The target is a polymerase beta nucleotidyltransferase domain-containing protein from Cysteiniphilum, or possibly one domain of it. The site spans a helix with exposed hydrophobic side chains, neighboring strands rich in aspartate, and the loops and helical turns around them.

Target sequence: MMNYGLNNYHIDEIHAILSLFPEIKTAVLFGSRAMGNYKEASDIDIALIGKEINFKVLINLKDQFENSNIPYFVDLVDYQTIASEALLEHIDEVGIIIYNSPSAD

The starting design, an 89-residue minibinder: MSELTEEERIEILSEILKILLENGKDVDPEELAEKVHEVLGFDEEEVAEVFAEFLKSDYNYRIVIRFLRSQLKNALEYSDEDEDYEEDD

All structures and binding effects here are predictions, so experiments could disagree. Mutations always refer to the binder, and target residues are labeled as such. Each variant is built on and compared with the current lead, initially the starting design.

## Variant 1: F54Y

In binder helix 3, F54 rests against target I59. Changing it to tyrosine is computed to be favorable, and this becomes the current lead. The ring stays on I59, while the added hydroxyl makes a hydrogen bond to target N60, the likely source of the gain.

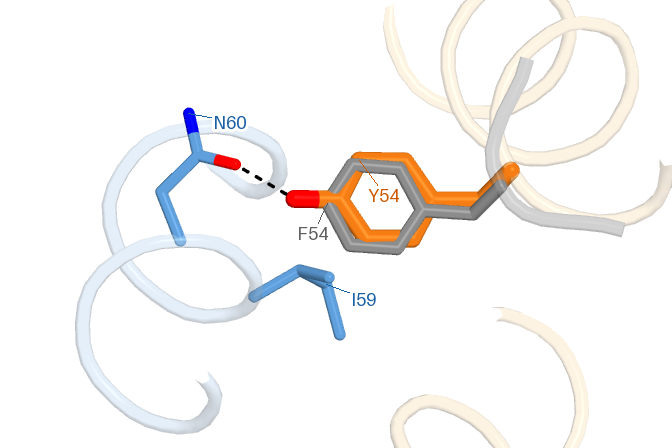
F54Y beside target I59 and N60, with the old side chain gray, the new one orange and target residues blue. Only one of the repeated predictions is pictured each time, with dashes for its possible hydrogen bonds; the text counts only contacts that most of the models share.

## Variant 2: F42V+V50D+E53Q

Loop residue F42 touches target N54, F55, L58 and D78. In helix 3, V50 meets target F55, K56 and I59, and E53 grazes K56. The combination is computed to be strongly unfavorable, with no reliable binding arrangement. Losing a ring and putting a charge against hydrophobic residues could both hurt.

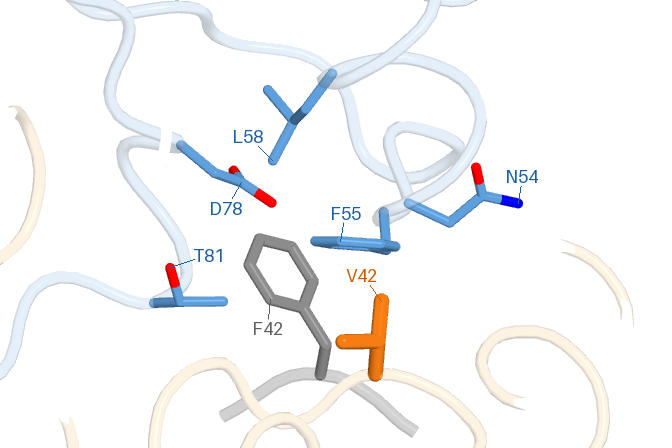
F42V with target N54, F55, L58, D78 and T81.

## Variant 3: E46A+F67L+N74A

E46 in helix 3 hydrogen-bonds to target N54 and the backbone of F55 and K56. In helix 4, F67 covers target F55, L58 and I59, while N74 brushes target F30, D45, D75 and V77.

These mutations are computed to be unfavorable. A46 has no lasting contact, L67 keeps the same partners, and A74 makes only faint contact. The lost hydrogen bonds or leucine's smaller surface may be responsible.

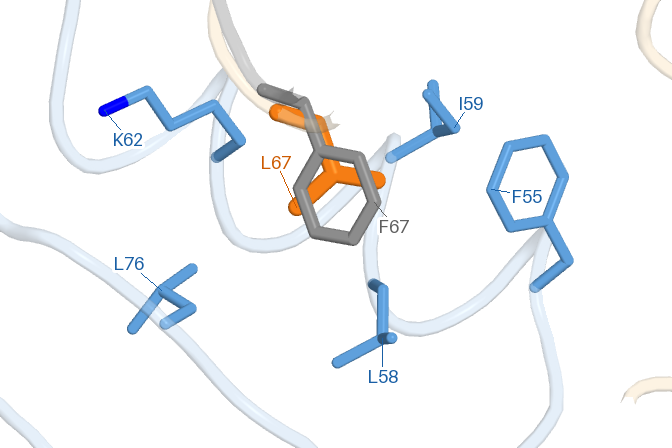
F67L among target F55, L58, I59, K62 and L76.

## Variant 4: M1I+E6Q+I63T

M1 has no stable target contact, E6 in helix 1 hydrogen-bonds to target S84, and I63 in helix 4 lies against target K62, D63 and E66. The computed effect is roughly neutral, so the current lead stays. Q6 only skims S84, while T63 loses target E66 but keeps K62 and D63, hydrogen-bonding to the latter. Gains and losses may cancel.

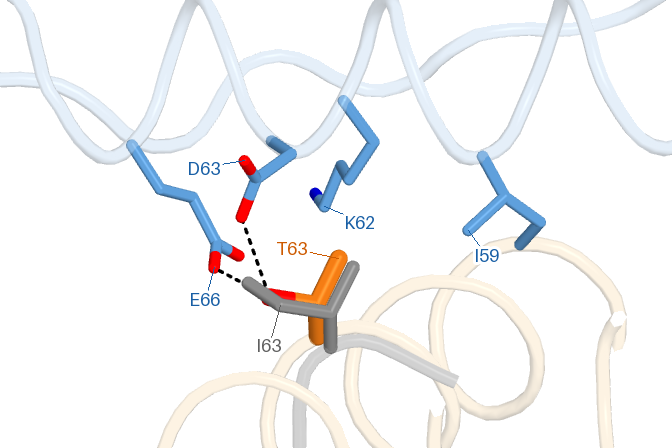
I63T beside target I59, K62, D63 and E66.

## Variant 5: E46T+V50E+K73Y

E46 and V50 meet the target around F55 and K56, and K73 in helix 4 forms salt bridges with target D43, D45 and D75. This set is computed to be very unfavorable, and no convincing complex emerges. Plausibly, the aspartates miss their positive partner and glutamate suits V50's hydrophobic setting poorly.

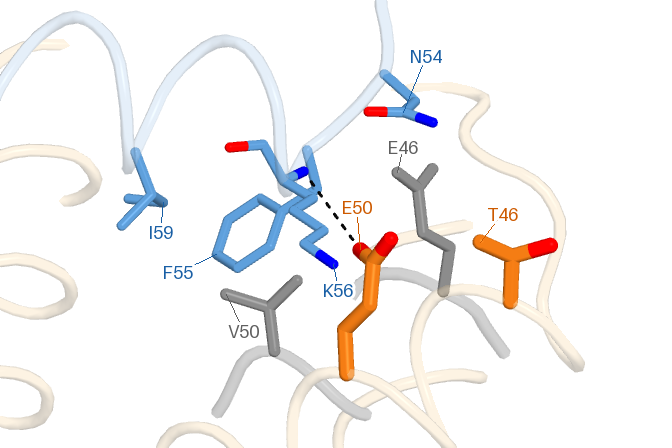
V50E and E46T with target N54, F55, K56 and I59.

## Variant 6: F42W+E46A+Y54D

F42 and E46 both contact target N54, while Y54 engages target I59 and N60. Computed to be highly unfavorable, the variant cannot be placed with confidence. Tryptophan may be too bulky, alanine lacks glutamate's hydrogen-bonding group, and aspartate offers no ring, but these effects cannot be separated.

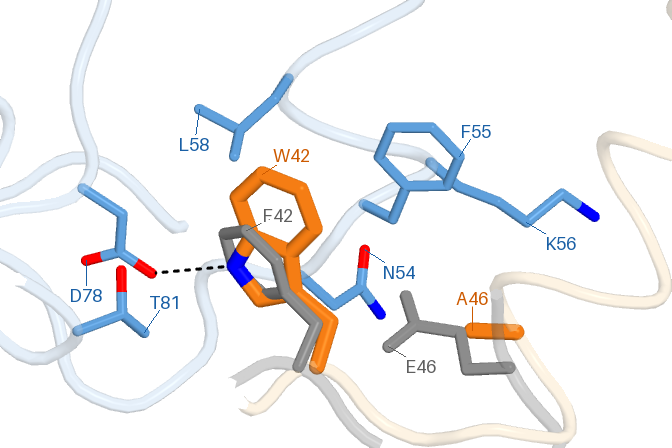
F42W and E46A near target N54, F55, K56, L58 and D78.

## Variant 7: Y78T

Y78 in helix 4 nestles against target F30, L87 and H90, hydrogen-bonding to the histidine. This single mutation is computed to be strongly unfavorable. T78 retains only L87. Elsewhere, E6 loses target S84 and F42 loses target D78. Threonine appears too short to span the space the tyrosine fills.

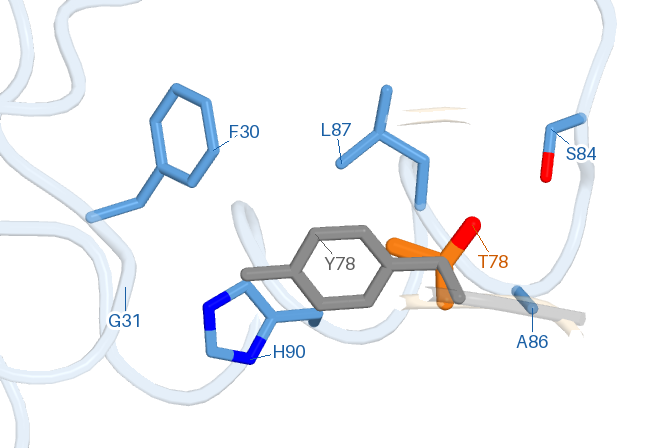
Y78T among target F30, S84, A86, L87 and H90.

## Variant 8: F42Y+E46L+S70A

F42 reaches from target F55 to D78, E46 hydrogen-bonds around target N54, and S70 in helix 4 touches target D75. Together the mutations are computed to be favorable, and all join the current lead.

Y42 keeps its packing, adds target T81 and hydrogen-bonds to target D78. L46 trades hydrogen bonds for packing against target N54 and K56, and A70 stays on target D75. Y54 gains a hydrogen bond to target D63 as Y59 loses its own, and E6 loses its bond to target S84. Y42's hydroxyl is an appealing explanation, though it is never tested alone.

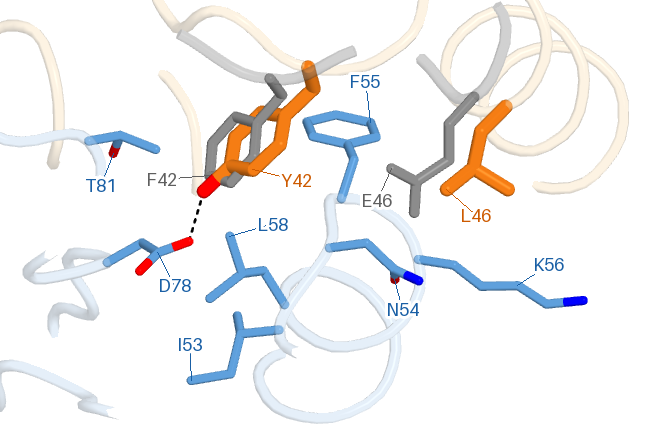
F42Y and E46L with target N54, F55, K56, L58, D78 and T81.

## Variant 9: E6P+K73R+D80E

E6 and loop residue D80 lightly touch the target near S84, while K73 pairs with the target's aspartate cluster. The result is computed to be very unfavorable, with no dependable placement. Proline may disturb helix 1, or arginine's broader tip may fit the cluster poorly despite keeping the charge.

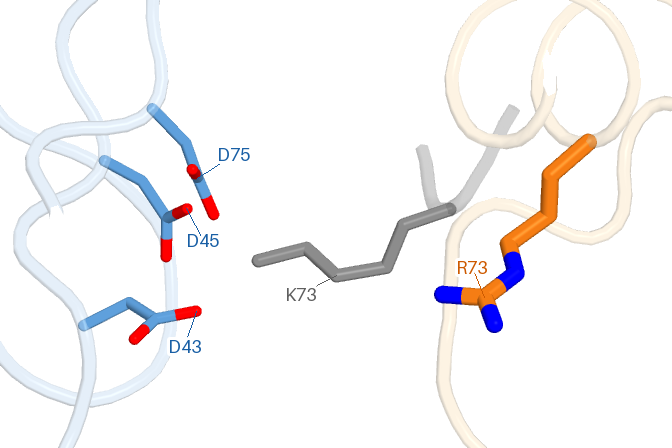
K73R, overlaid on the current lead's pose, with target D43, D45 and D75.

## Variant 10: R9K+Y59I+F67D

R9 in helix 1 touches target A83, Y59 in helix 4 hydrogen-bonds to target N67, and F67 covers target F55, L58 and I59. Replacing them is computed to be sharply unfavorable and leaves the binding mode uncertain. F67D is the main suspect, since burying a carboxylate among hydrophobic groups is costly.

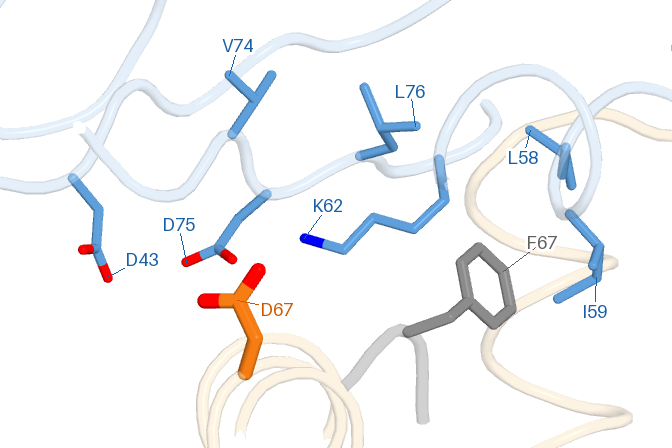
F67D, overlaid on the current lead's pose, near target L58, I59, K62 and L76.

## Variant 11: E49R+V50A+D80Q

E49 in helix 3 grazes target K56, V50 sits against target F55, K56 and I59, and D80 brushes target S84, E85 and A86. The computed outcome is strongly unfavorable, without a trustworthy complex. Alanine may leave a gap at position 50, although the charge changes could also contribute.

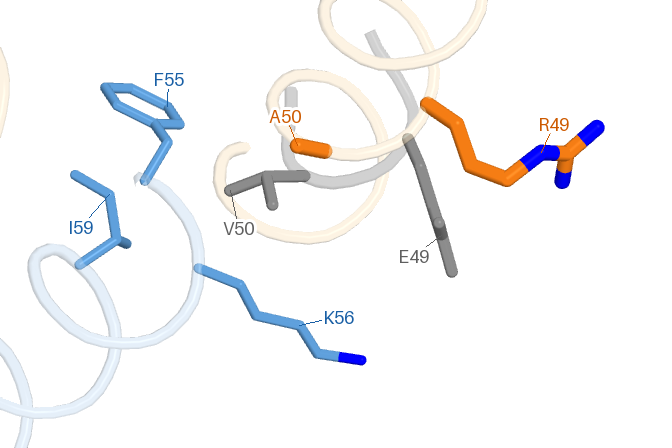
V50A and E49R, overlaid on the current lead's pose, with target F55, K56 and I59.

## Variant 12: I63A

I63 lies along target K62, D63 and E66. Trimming it to alanine is computed to be highly unfavorable, and the binder has no well-defined position. Since threonine is tolerated in variant 4, this spot seems to need some bulk or branching more than a purely hydrophobic side chain.

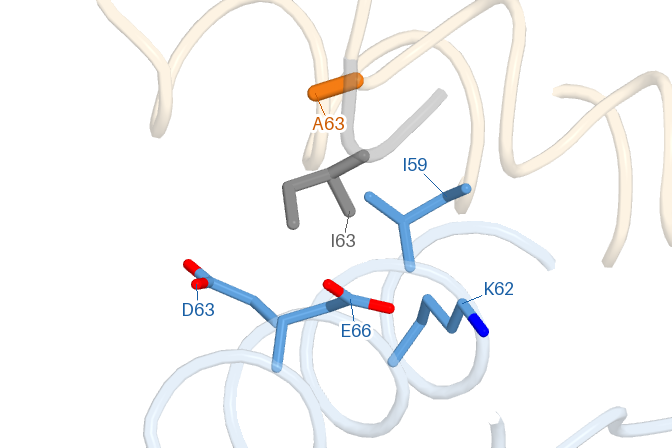
I63A, overlaid on the current lead's pose, beside target I59, K62, D63 and E66.

## Variant 13: Y54S+Q71N+D80N

Y54 contacts target I59, N60 and D63, Q71 in helix 4 hydrogen-bonds to the backbone of target L76, and D80 skims the target around E85. The variant is computed to be very unfavorable, with its docking unresolved. Serine and asparagine can still hydrogen-bond, but may fall short of the partners that Y54 and Q71 reach.

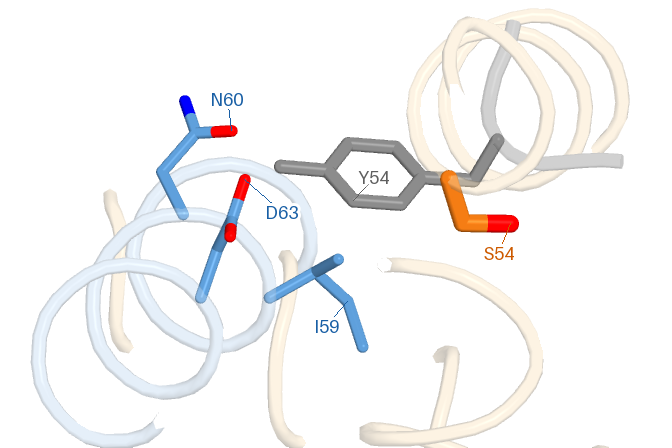
Y54S, overlaid on the current lead's pose, with target I59, N60 and D63.

## Variant 14: Y59R+R62G+N74F

Along helix 4, Y59 hydrogen-bonds to target N67, R62 has no persistent target contact, and N74 just reaches target F30, V77 and L87. This trio is computed to be favorable and is carried into the current lead.

R59 keeps the N67 bond and adds a salt bridge to target D63. F74 settles against target F30, D45, D75 and V77, while G62 stays out of the interface. Charge pairing and fuller packing may both help, in unknown proportions.

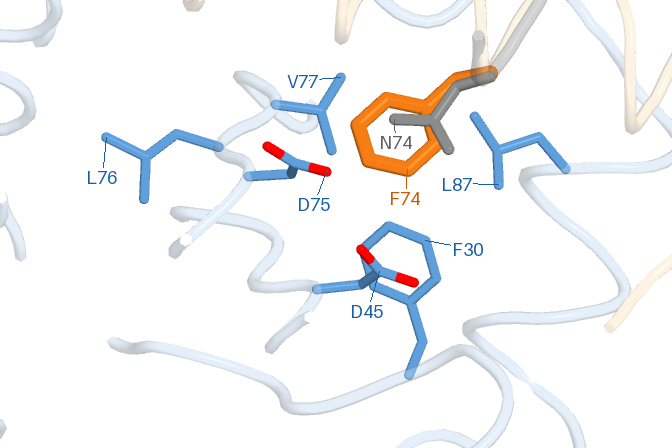
N74F among target F30, D45, D75, L76, V77 and L87.

## Variant 15: I63A+Y78N+D88N

I63 touches target K62 and D63, Y78 engages target S84, A86, L87 and H90, and D88 in the tail has no regular partner. The changes are computed to be strongly unfavorable, yielding no credible arrangement. That fits the earlier costs of shrinking positions 63 and 78 individually.

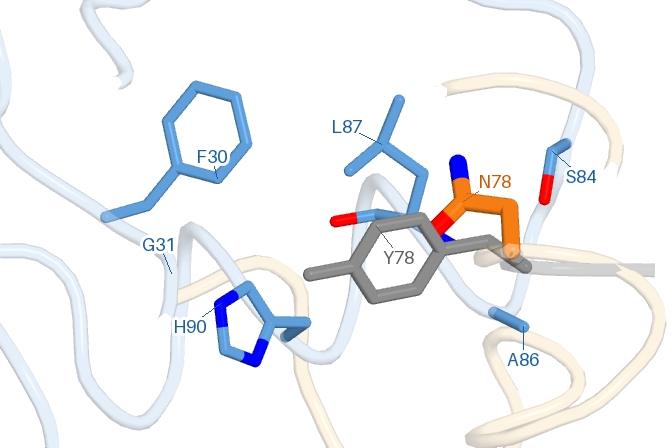
Y78N, overlaid on the current lead's pose, near target F30, S84, A86, L87 and H90.

## Variant 16: V27A+I63A+V64I

Neither V27 in a loop nor V64 in helix 4 consistently meets the target, whereas I63 rests on target K62 and D63. The set is computed to be highly unfavorable, and its bound geometry is unclear. I63A could be enough to explain this, and enlarging its neighbor brings no evident rescue.

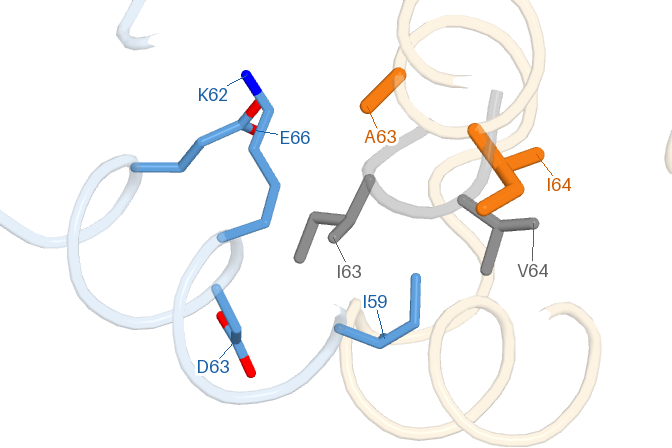
I63A and V64I, overlaid on the current lead's pose, with target I59, K62, D63 and E66.

## Variant 17: L40R+E49Q+Q71E

L40 in helix 2 grazes target T81, E49 now lacks a stable contact, and Q71 bonds to the backbone of target L76. The computed effect is very unfavorable, with no reliable complex. Q71E is a plausible cause: glutamate loses the amide's hydrogen-bond donor and brings negative charge near an acidic surface.

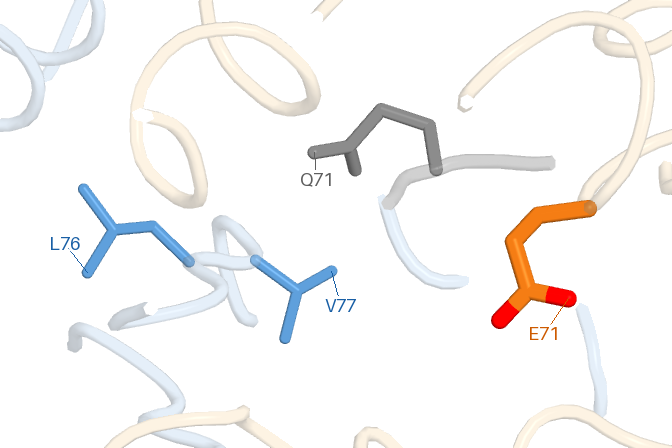
Q71E, overlaid on the current lead's pose, beside target L76 and V77.

## Variant 18: E6K+V36Y+R66K

E6 brushes target S84 and E85, and V36 in helix 2 touches target F55. R66 in helix 4 lies against target F73 and forms a salt bridge with target E66.

The combination is computed to be strongly unfavorable. The binder shifts, and none of the new side chains holds a contact. Y42 also loses target L58, and L46 loses target K56. Crowding by Y36 or the shorter reach of K66 might drive the movement.

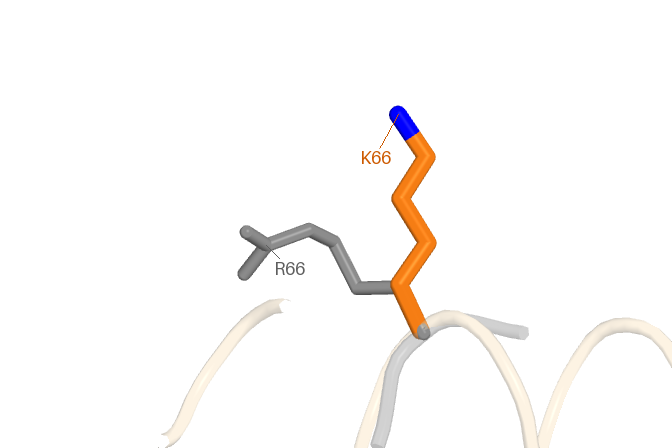
R66K, with the old binder overlaid on the new pose and no target residue near enough to draw.

## The final design

Variant 14 is the best design overall. It carries F42Y+E46L+F54Y+Y59R+R62G+S70A+N74F and is computed to be far more favorable than the start, with a confidently predicted interface.

Final sequence: MSELTEEERIEILSEILKILLENGKDVDPEELAEKVHEVLGYDEELVAEVFAEYLKSDRNYGIVIRFLRAQLKFALEYSDEDEDYEEDD

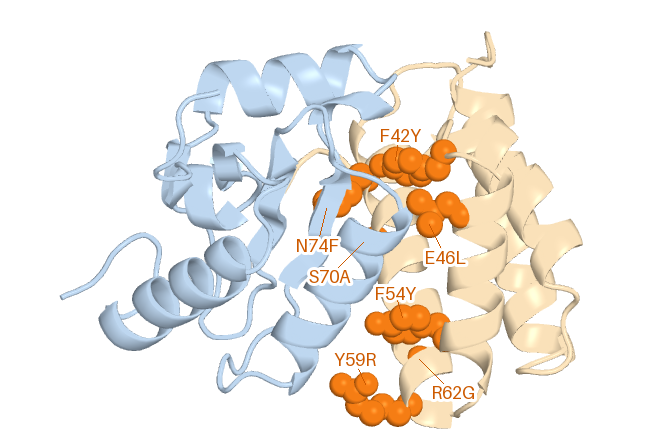
The final complex, with the target pale blue, the binder pale orange and side chains that differ from the start as orange spheres.

The predictions favor hydrophobic cover for target F55, L58 and I59, centered on binder V50 and F67 and supported by V36, V47 and F51. At the rim of that patch, they favor tyrosines at binder positions 42 and 54, where a ring packs while its hydroxyl reaches a polar partner. Only F54Y shows that gain in isolation.

Along helix 4, single mutations support a branched side chain at position 63 and a large one, here tyrosine, at 78 against target L87 and H90. The favored design also sets F74 against target F30 and V77, and uses Q71 to reach the target backbone. Its positive charges meet acidic partners: R59 with target D63, R66 with target E66, and K73 with target D43, D45 and D75.

The clearest things to avoid are alanine at 63 and a short replacement for Y78. With less certainty, because the mutations come in groups, the predictions also disfavor acidic residues at binder positions 50, 54, 67 and 71, and substitutions at 66 or 73, even those that preserve charge.